# Designing a three-helix binder against a DUF4440 domain: a trial-by-trial account

The target is a DUF4440 domain-containing protein from the Bacteroidota/Chlorobiota group. The patch addressed here poses a mixed chemical problem. A target helix offers small and branched nonpolar side chains, but arginines and a glutamate lie among them. Nearby strands and loops add aromatic rings, more charge and exposed backbone. A binder must therefore cover greasy surface without burying charged groups that have no partner. All structures and all verdicts on binding below were computed; none was measured in a laboratory.

Target sequence: MKPTLTTLLLLLSLALHAQEDRNSALFRAMQVQDSTFFERSFNRCDIEYLEEHITADLKFFHDQGGFQDRDTFFQNVKNNLCAGGPQKPIRKVDTNSLAVFPLYQNGQLYGAIQHGSHHFYLREAGKEDLWTSTAKFTHVWILVGETWKLSEVLSYDHLGPKDGD

Starting binder sequence: SDEEKIKESQGIALMTLKFAVEDFDEEDKKEALKLIEKFEKAVAEGKPIEELSKKLNEIVKKQEEKINR

Modelled complex:
């Protein structure tokens, strides 16, 4: 007997509810993990925090900048993003865009997939932040002991300002 | 079981929140920790969590606004 429309709709409904409830403890934990990580590592250039919160095999995929392994990613943050100077790149997440998908192995939570949109700015003393781009992201977080570490970083669909448009 | 997986993930998540709020300003950290404790109790007792989660999110958004200024 062929599956009925009701059976197919139930299967689609289960797929649509795979993401974590926005009011769950896990969703809130990963929301705060995202904001803490990017504020400390990206915005405030806390290099020790960055080193402690990325995995040894981190991979970064950027649709315009290309691929970076862990060492390249770490050195680019340290030497380029955090080199100092009058303009500082700043990342701000669109919190309403966040979605979280828990990862289980043998019944144990081992990670989470988190995706959303974020915005980048240049900050300069005495000026308002200058918007430079918006992008989509997908991050894989791995739970190592009690610490969430960033393992996969996908940054894509970068859109810049339409100057003069 | 699915119930055991959900219970374990909630425990890990609440611990993650406790570590993360250590970076909050002292007043907001104190309030966030109170909400997390209530959240733990509500989960353990099977009580509704939506209002507690919304209150915690307000504190998180407040911290994010301070960062983004």
């Amino acid at each position: 007997m062929k599956p009925t429309l009701t059976t197919l709709l139930l299967l689609l409904s289960l797929a649509l509810h795979a993401q974590e409830d926005r009011n769950s403890a896990l969703f809130r934990a990963m929301q705060v993990q995202d904001s803490t990580f990017f504020e400390r590592s990206f915005n405030r250039c806390d290099i020790e925090y960055l080193e402690e919160h990325i995995t040894a095999d981190l991979k970064f995929f950027h649709d315009q900048g290309g691929f970076q392994d862990r060492d390249t990613f770490f050195q680019n943050v340290k030497n380029n993003l955090c080199a100092g100077g009058p303009q500082k790149p700043i990342r701000k997440v669109d919190t309403n865009s966040l979605a979280v998908f828990p990862l289980y192995q043998n019944g144990q939570l081992y990670g989470a997939i988190q995706h959303g949109s974020h915005h980048f700015y240049l900050r300069e003393a005495g000026k308002e932040d200058l918007w430079t781009s918006t992008a989509k992201f997908t991050h894989v977080w791995i739970l190592v002991g009690e610490t969430w570490k960033l393992s996969e970083v996908l940054s894509y669909d970068h859109l810049g300002p339409k100057d003069g448009d | 079981s699915d119930e055991e997986k959900i219970k374990e993930s909630q425990g890990i998540a609440l611990m993650t929140l406790k570590f993360a709020v250590e970076d909050f300003d002292e007043e907001d950290k104190k309030e966030a920790l109170k909400l997390i404790e209530k959240f733990e109790k509500a989960v353990a007792e099977g009580k509704p969590i939506e209002e507690l989660s919304k209150k915690l999110n307000e504190i998180v958004k407040k911290q994010e606004e301070k960062i983004n200024r």

The binder is a 69-residue bundle of three helices. In the starting model, helices 1 and 3 made nearly all the contacts. On helix 1, binder residues A13, L14 and L17 lay along the target helix near A25, L26, R28, A29 and V32, while I12 reached L109 and L143. Binder T16 sat against A29 and W148, with a hydrogen bond to W148, and binder D23 formed a salt bridge with target R40. On helix 3, S53, N57, V60, E64, I67 and N68 covered a more polar stretch that included R28, Q31, S35 and E39. This was the first baseline, and each trial below is compared with the baseline of its moment.

## 1. T16→Q/I49→S

This pair of mutations was predicted to diminish binding greatly, so the baseline was kept. T16 sits in helix 1, where it touched target A29 and W148 and hydrogen-bonded to W148. I49 sits in the loop before helix 3 and only grazed target N23 and S24. With both changes in place, the model no longer gave a trustworthy placement of the binder, so no new contacts can be read. Glutamine is longer than threonine and may not fit the same space, but this trial cannot say which mutation did the harm.

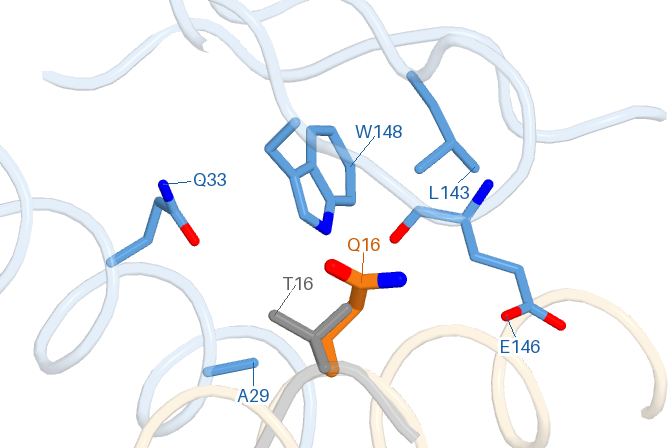
Close-up of T16→Q laid onto the earlier design's pose, with the old side chain in gray, the new one in orange and target residues A29, Q33, L143, E146 and W148 in blue. Each close-up shows one of several predicted models, with close polar atoms joined by dashes; a bond that most other predictions lack is treated as absent in the text.

## 2. I67→V

This mutation was predicted to leave binding essentially unchanged, and the baseline stayed as it was. Residue 67 lies near the end of helix 3, where isoleucine rested against target E39. Valine kept that contact, and the backbone of binder residue 67 now hydrogen-bonded to target R123. The two side chains are both branched and nonpolar and differ by a single carbon, which probably explains why so little changed.

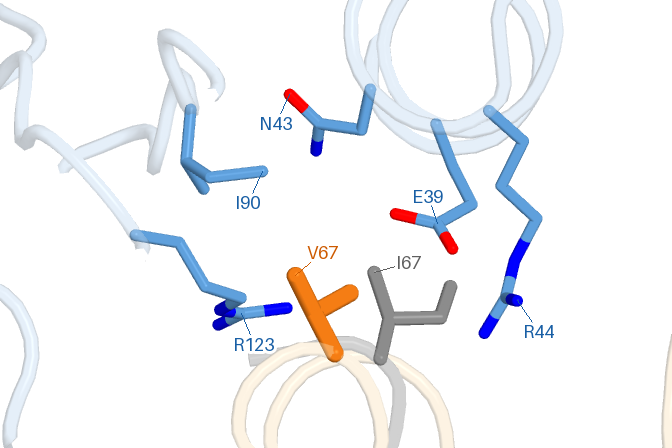
Close-up of I67→V with target residues E39, N43, R44, I90 and R123.

## 3. S9→P/A20→R

Together these mutations were predicted to diminish binding greatly, and neither was carried forward. Both positions are in helix 1. S9 had hydrogen-bonded to target Y104, and A20 had lain against target V32. The double mutant had no dependable binding arrangement. Proline fits poorly inside a helix, so it is a plausible culprit, yet the large positive side chain placed beside V32 could equally be to blame.

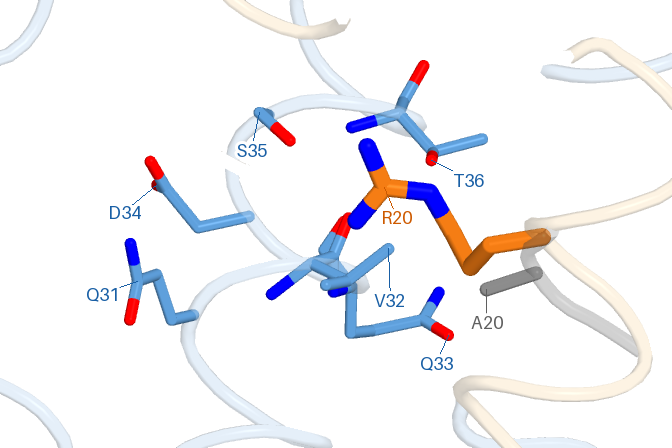
Close-up of A20→R laid onto the earlier design's pose, with target residues Q31, V32, Q33, D34, S35 and T36.

## 4. T16→I

Made alone, this mutation was predicted to diminish binding greatly, and the baseline did not move. In the baseline, T16 touched target A29 and W148 and hydrogen-bonded to W148. With isoleucine there, the model could not settle on a reliable complex. Isoleucine is nonpolar, as the neighboring A29 would seem to welcome, but it is bulkier than threonine and has no hydroxyl. The likely inference is that this spot needs a side chain that is both small and able to hydrogen-bond.

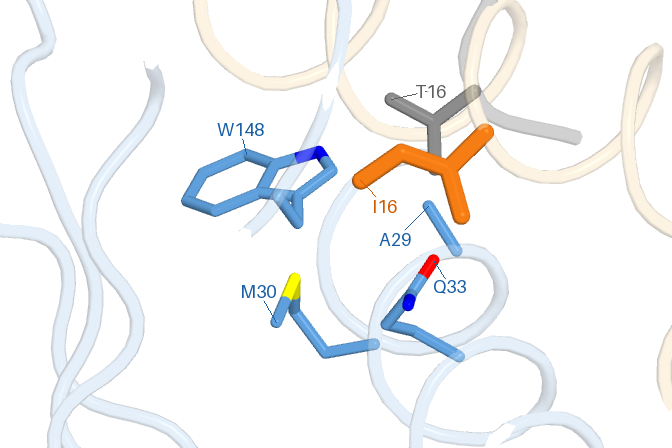
Close-up of T16→I laid onto the earlier design's pose, with target residues A29, M30, Q33 and W148.

## 5. L14→R/D23→S

This pair was predicted to diminish binding greatly, and both mutations were dropped. L14, in the middle of helix 1, had rested against target A25. D23, at the end of the same helix, had paired its negative charge with target R40. No convincing pose came back for the double mutant. Serine carries no charge and cannot keep the salt bridge, which may account for part of the loss, but the arginine introduced at position 14 was never tested separately.

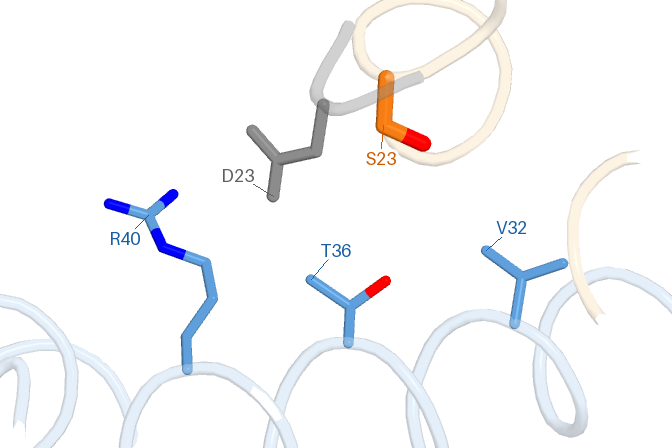
Close-up of D23→S with target residues V32, T36 and R40.

## 6. Q10→M

This mutation was predicted to boost binding, and M10 entered the baseline. Residue 10 is in helix 1 at the margin of the interface, where glutamine made only slight contact with target A25; methionine did no more. The changes appeared elsewhere. Binder I12 came to rest against target W148, and binder E64 hydrogen-bonded to target S35, while L14 and F39 lost their contacts with A25 and L17 lost its contact with R28. This exchange does not clearly explain the gain, so the result is better remembered than its cause.

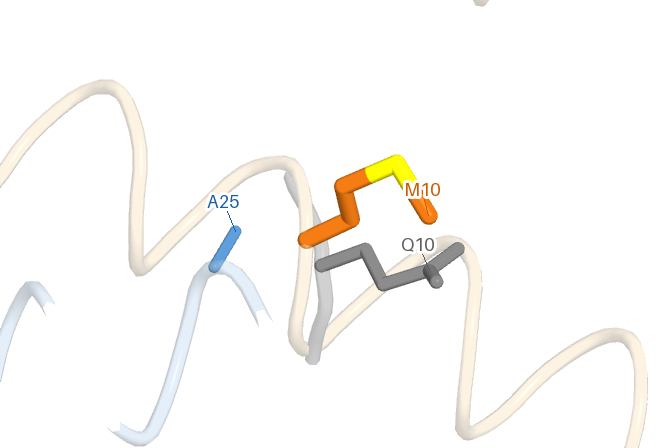
Close-up of Q10→M with target residue A25.

## 7. Q63→Y

This mutation was predicted to boost binding, and Y63 joined M10 in the baseline. Residue 63 is on helix 3, and its glutamine had no lasting contact with the target. Tyrosine formed a hydrogen bond to target T36. The probable reason for the gain is that a longer, aromatic side chain with a hydroxyl turned an idle position into a working one.

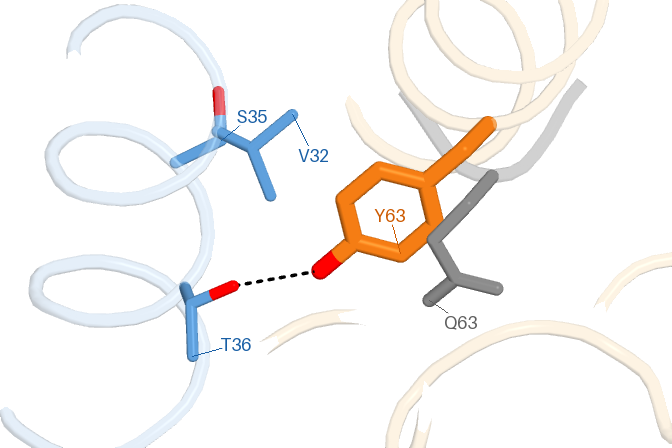
Close-up of Q63→Y with target residues V32, S35 and T36.

## 8. N68→H

This mutation was predicted to diminish binding greatly, so N68 was retained. The residue lies near the binder's C-terminus, at the end of helix 3. In the baseline its side chain hydrogen-bonded to the backbone of target V93. The histidine variant yielded no pose worth interpreting. Histidine is also polar, but its ring is bulkier than asparagine's compact amide and may not have fitted the same site.

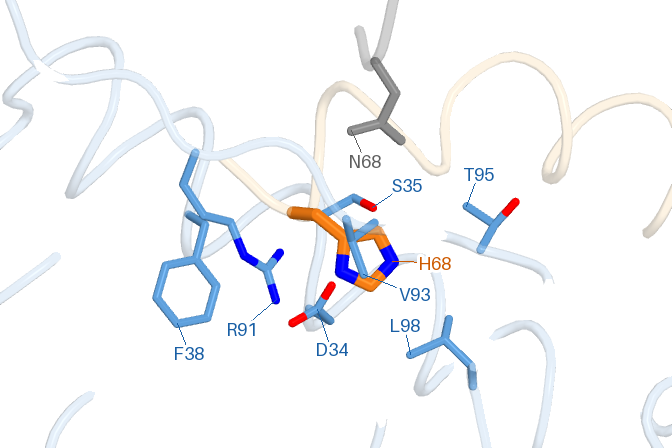
Close-up of N68→H laid onto the earlier design's pose, with target residues D34, S35, F38, R91, V93, T95 and L98.

## 9. T16→F

This mutation was predicted to diminish binding greatly, and T16 stayed in the baseline. Threonine still touched target A29 and W148 and still hydrogen-bonded to W148. Phenylalanine might have been expected to suit a neighboring tryptophan, yet the model lost confidence in the whole complex. The ring is much larger than threonine and brings no hydrogen-bonding group, which fits the idea that this place is small and partly polar.

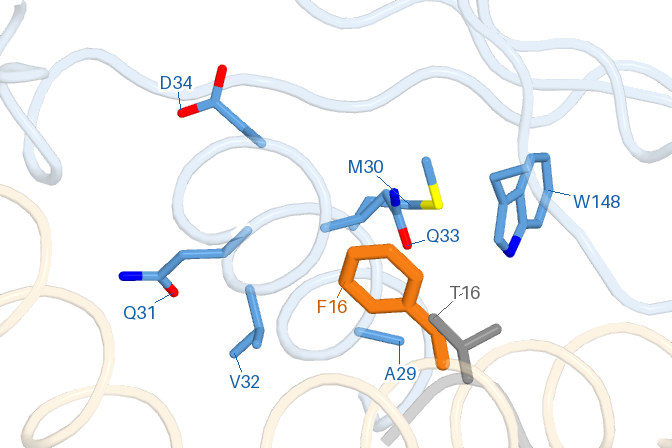
Close-up of T16→F laid onto the earlier design's pose, with target residues A29, M30, Q31, V32, Q33, D34 and W148.

## 10. T16→I

The mutation from trial 4 was made again, now on a baseline carrying M10 and Y63, and was once more predicted to diminish binding greatly. The baseline was unchanged. The contacts at stake were the same as before: T16 against target A29 and W148, with its hydrogen bond to W148. Again no reliable arrangement emerged for isoleucine. The two mutations gained in the meantime did not make up for the loss of threonine, presumably because the demand for a small hydroxyl-bearing side chain is local.

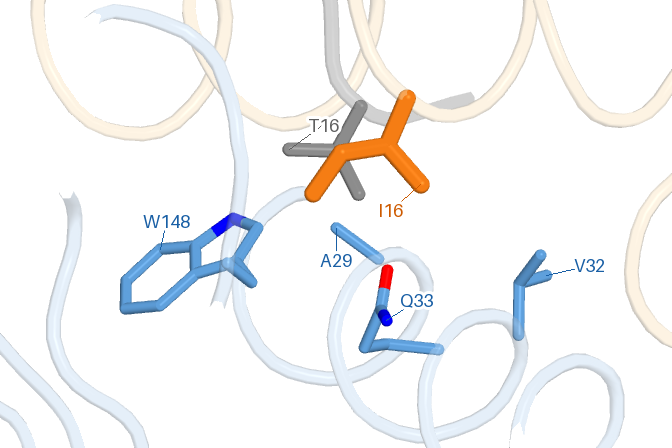
Close-up of T16→I with target residues A29, V32, Q33 and W148.

## 11. F24→Y

This mutation was predicted to diminish binding, plainly though not drastically, and F24 was kept. Residue 24 sits in the loop just after helix 1. Phenylalanine made only marginal contact with target V32, and so did tyrosine. Binder Y63 even gained a contact with V32. Nothing in these contacts explains the loss; the added hydroxyl makes the side chain more polar, but whether that mattered is unclear.

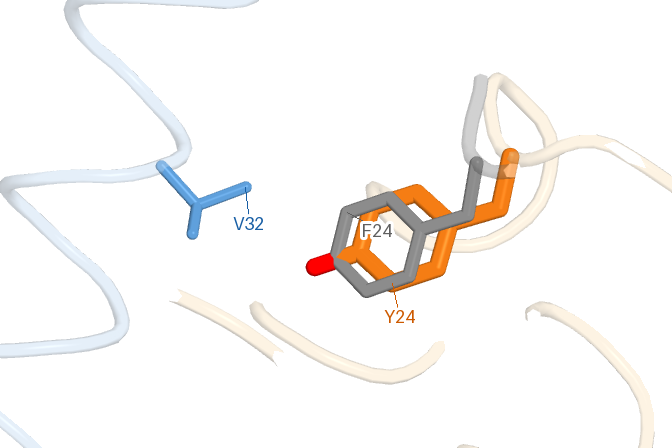
Close-up of F24→Y with target residue V32.

## 12. D2→Q/M15→F/E64→R

These three mutations together were predicted to diminish binding greatly, and none was adopted. D2, near the start of helix 1, had no stable contact with the target. M15, in the same helix, lay against target E146. E64, on helix 3, touched target Q31 and T95 and hydrogen-bonded to S35. The triple mutant had no credible pose. Reversing the charge at position 64 is one possible cause, but the bulkier ring at 15 is another, and the trial does not separate them.

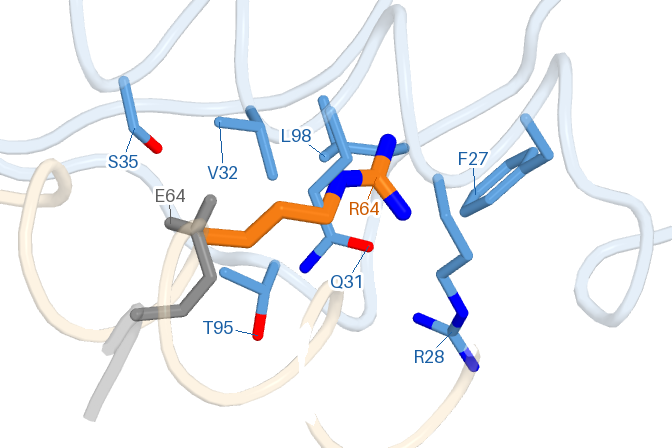
Close-up of E64→R laid onto the earlier design's pose, with target residues F27, R28, Q31, V32, S35, T95 and L98.

## 13. F19→I

This mutation was predicted to boost binding, and I19 was added to the baseline. Residue 19 is on helix 1, where the phenylalanine ring had rested against target E146. Isoleucine met that glutamate only lightly. Elsewhere, binder Y63 gained a contact with target V32, while N57 lost its hydrogen bond to R28 and I67 its contact with S35. A large aromatic ring is not an obvious partner for a carboxylate, so a smaller side chain may simply suit this edge better; the contact changes alone do not settle it.

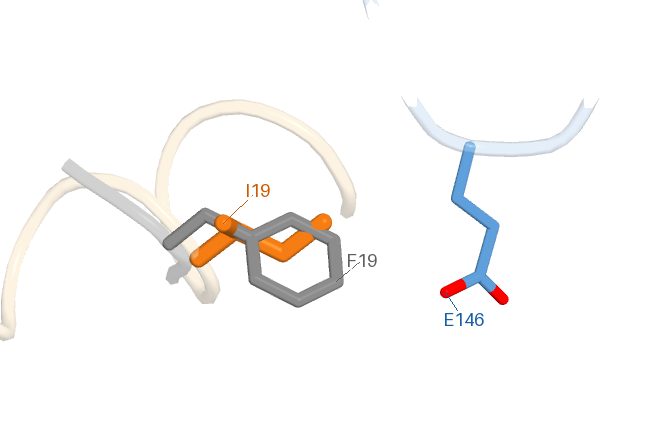
Close-up of F19→I with target residue E146.

## 14. V60→I

This mutation was predicted to make practically no difference to binding, and V60 remained in the baseline. The residue faces the target from helix 3, where valine rested against V32. Isoleucine held that contact and added one with target R28. The extra carbon evidently found room, but a little more nonpolar surface against a charged arginine may be worth little.

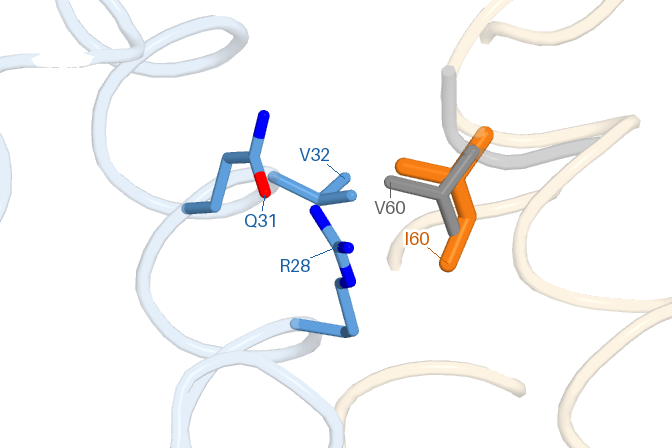
Close-up of V60→I with target residues R28, Q31 and V32.

## 15. K5→R/E8→Y/N57→Y

This trio was predicted to diminish binding greatly, and the baseline was left alone. K5 and E8 are in the first half of helix 1. K5 lay against target Y104 and G107, while E8 touched Q108 and used its side chain to hydrogen-bond to the backbone of L109. N57, on helix 3, rested against target R28. With all three replaced, the model found no stable way to dock the binder. Tyrosine at position 8 is far bulkier than glutamate and may have cost that backbone hydrogen bond, though the other two mutations cannot be cleared.

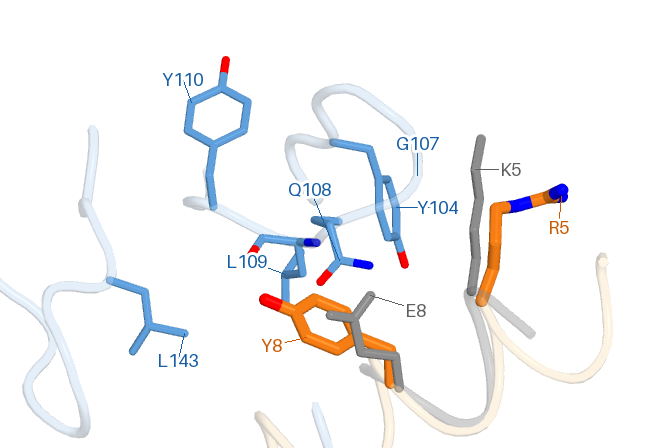
Close-up of E8→Y and K5→R laid onto the earlier design's pose, with target residues Y104, G107, Q108, L109, Y110 and L143.

## 16. K5→M/E8→Q/E64→I

This trio was predicted to boost binding, and all three mutations were carried forward. M5 kept the lysine's contacts with target Y104 and G107. Q8 still touched Q108, and its side chain now hydrogen-bonded to the backbone of both G107 and L109. On helix 3, I64 gave up the hydrogen bond to target S35 but lay against Q31 and V32. The gain may come from replacing charged side chains with neutral ones that still matched their surroundings, but the trial cannot divide the credit.

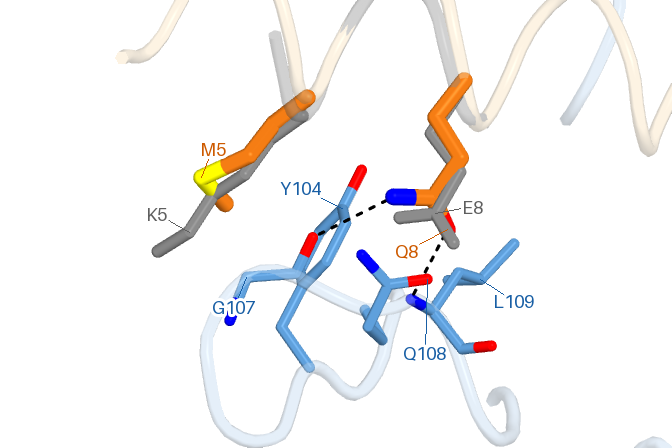
Close-up of E8→Q and K5→M with target residues Y104, G107, Q108 and L109.

## 17. A20→L/K61→D

This pair was predicted to boost binding, and both mutations entered the baseline. On helix 1, A20 had made only slight contact with target V32; leucine reached V32, Q33 and T36. On helix 3, K61 had no steady partner, whereas D61 formed a salt bridge with target R28. There were costs: the side chain of S53 lost its hydrogen bond to the backbone of N23, and N68 lost its contacts with K92 and V93. The new nonpolar contact and the new charge pair probably outweighed these, in proportions the trial does not reveal.

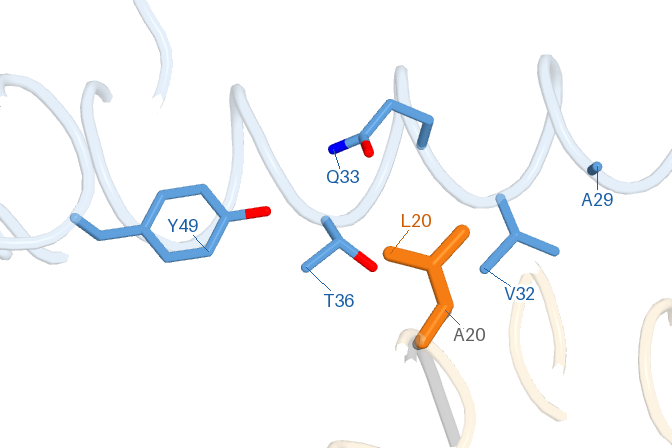
Close-up of A20→L with target residues A29, V32, Q33, T36 and Y49.

## 18. I64→K

This mutation was predicted to diminish binding greatly, and I64 was kept. From helix 3, isoleucine had lain against target Q31 and V32. Lysine left the model without a pose it could support. Because this was a single change, the loss belongs to position 64 itself. A positively charged side chain is a poor match for V32, which is the likeliest explanation.

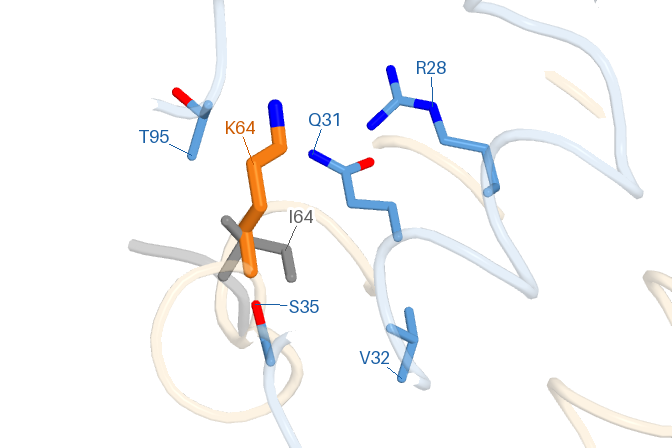
Close-up of I64→K laid onto the earlier design's pose, with target residues R28, Q31, V32, S35 and T95.

## 19. D23→L

This mutation was predicted to diminish binding greatly, and D23 stayed. At the end of helix 1, aspartate had held target R40 in a salt bridge; leucine instead rested against T36. The whole binder shifted on the target. I12 gained contacts with A25 and L26, and M15 one with L143, but M5 came away from Y104 and G107, and Q8 from Q108. Losing the negative charge opposite R40 probably mattered most, since the added nonpolar contacts did not rescue the prediction.

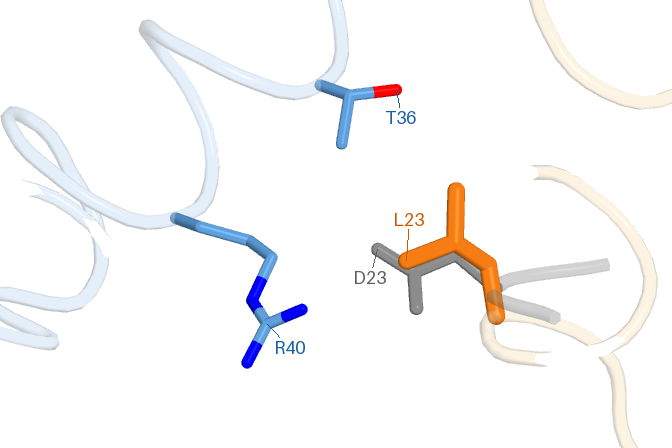
Close-up of D23→L with target residues T36 and R40.

## The best design of the run

The best design was the baseline established in trial 17. It differs from the start by K5→M, E8→Q, Q10→M, F19→I, A20→L, K61→D, Q63→Y and E64→I, and its predicted binding is far better than that of the starting design.

Final binder sequence: SDEEMIKQSMGIALMTLKILVEDFDEEDKKEALKLIEKFEKAVAEGKPIEELSKKLNEIVDKYIEKINR

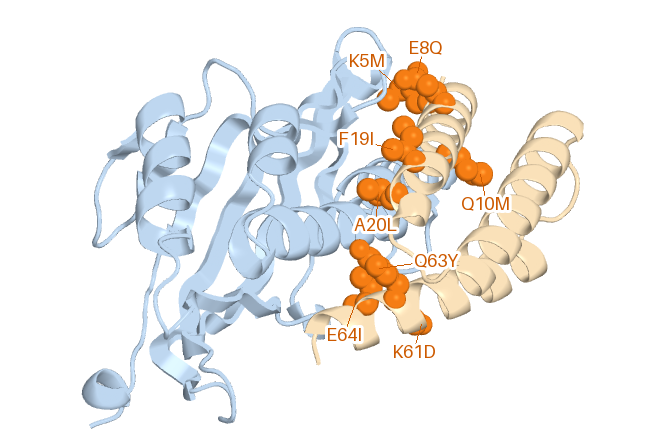
The whole final complex, with the target in pale blue, the binder in pale orange and the side chains that differ from the start as orange spheres.

## What this target wants from a binder

The predictions favor a binder that sets two helices against the target and matches each patch by character. Along helix 1, binder I12, A13 and L17 supply nonpolar contacts to A25, L26, A29, V32, L109 and L143, and none of the three was mutated. Position 16 is the most demanding one tested. It favors threonine, small and hydroxyl-bearing, beside A29 and W148: isoleucine and phenylalanine each failed alone, and glutamine failed in a pair.

Position 23 calls for a negative charge facing target R40. Leucine failed there alone, and serine failed alongside another mutation. Aspartate at position 61, facing R28, follows the same logic, but it was tested only together with leucine at 20. That leucine suits the surface around V32, Q33 and T36, whereas arginine at 20 appeared only in a failed pair.

At position 64, the predictions favor a nonpolar side chain near Q31 and V32 and warn against positive charge. Lysine failed there alone and arginine in a group, while isoleucine succeeded as part of a trio. Tyrosine at 63 earned its place alone, through T36. Near Y104, G107 and L109, methionine at 5 and glutamine at 8 look suitable, though they were tested only together with the change at 64; a bulky tyrosine at 8 is best treated with caution.

Some preferences lack a clear explanation. Methionine at 10, isoleucine at 19 and phenylalanine rather than tyrosine at 24 were each favored in single tests without contacts that fully account for it. Histidine at 68 is best avoided, even though asparagine's own contacts there proved dispensable in trial 17. At 60 and 67, valine and isoleucine appear interchangeable, so design effort is better spent elsewhere.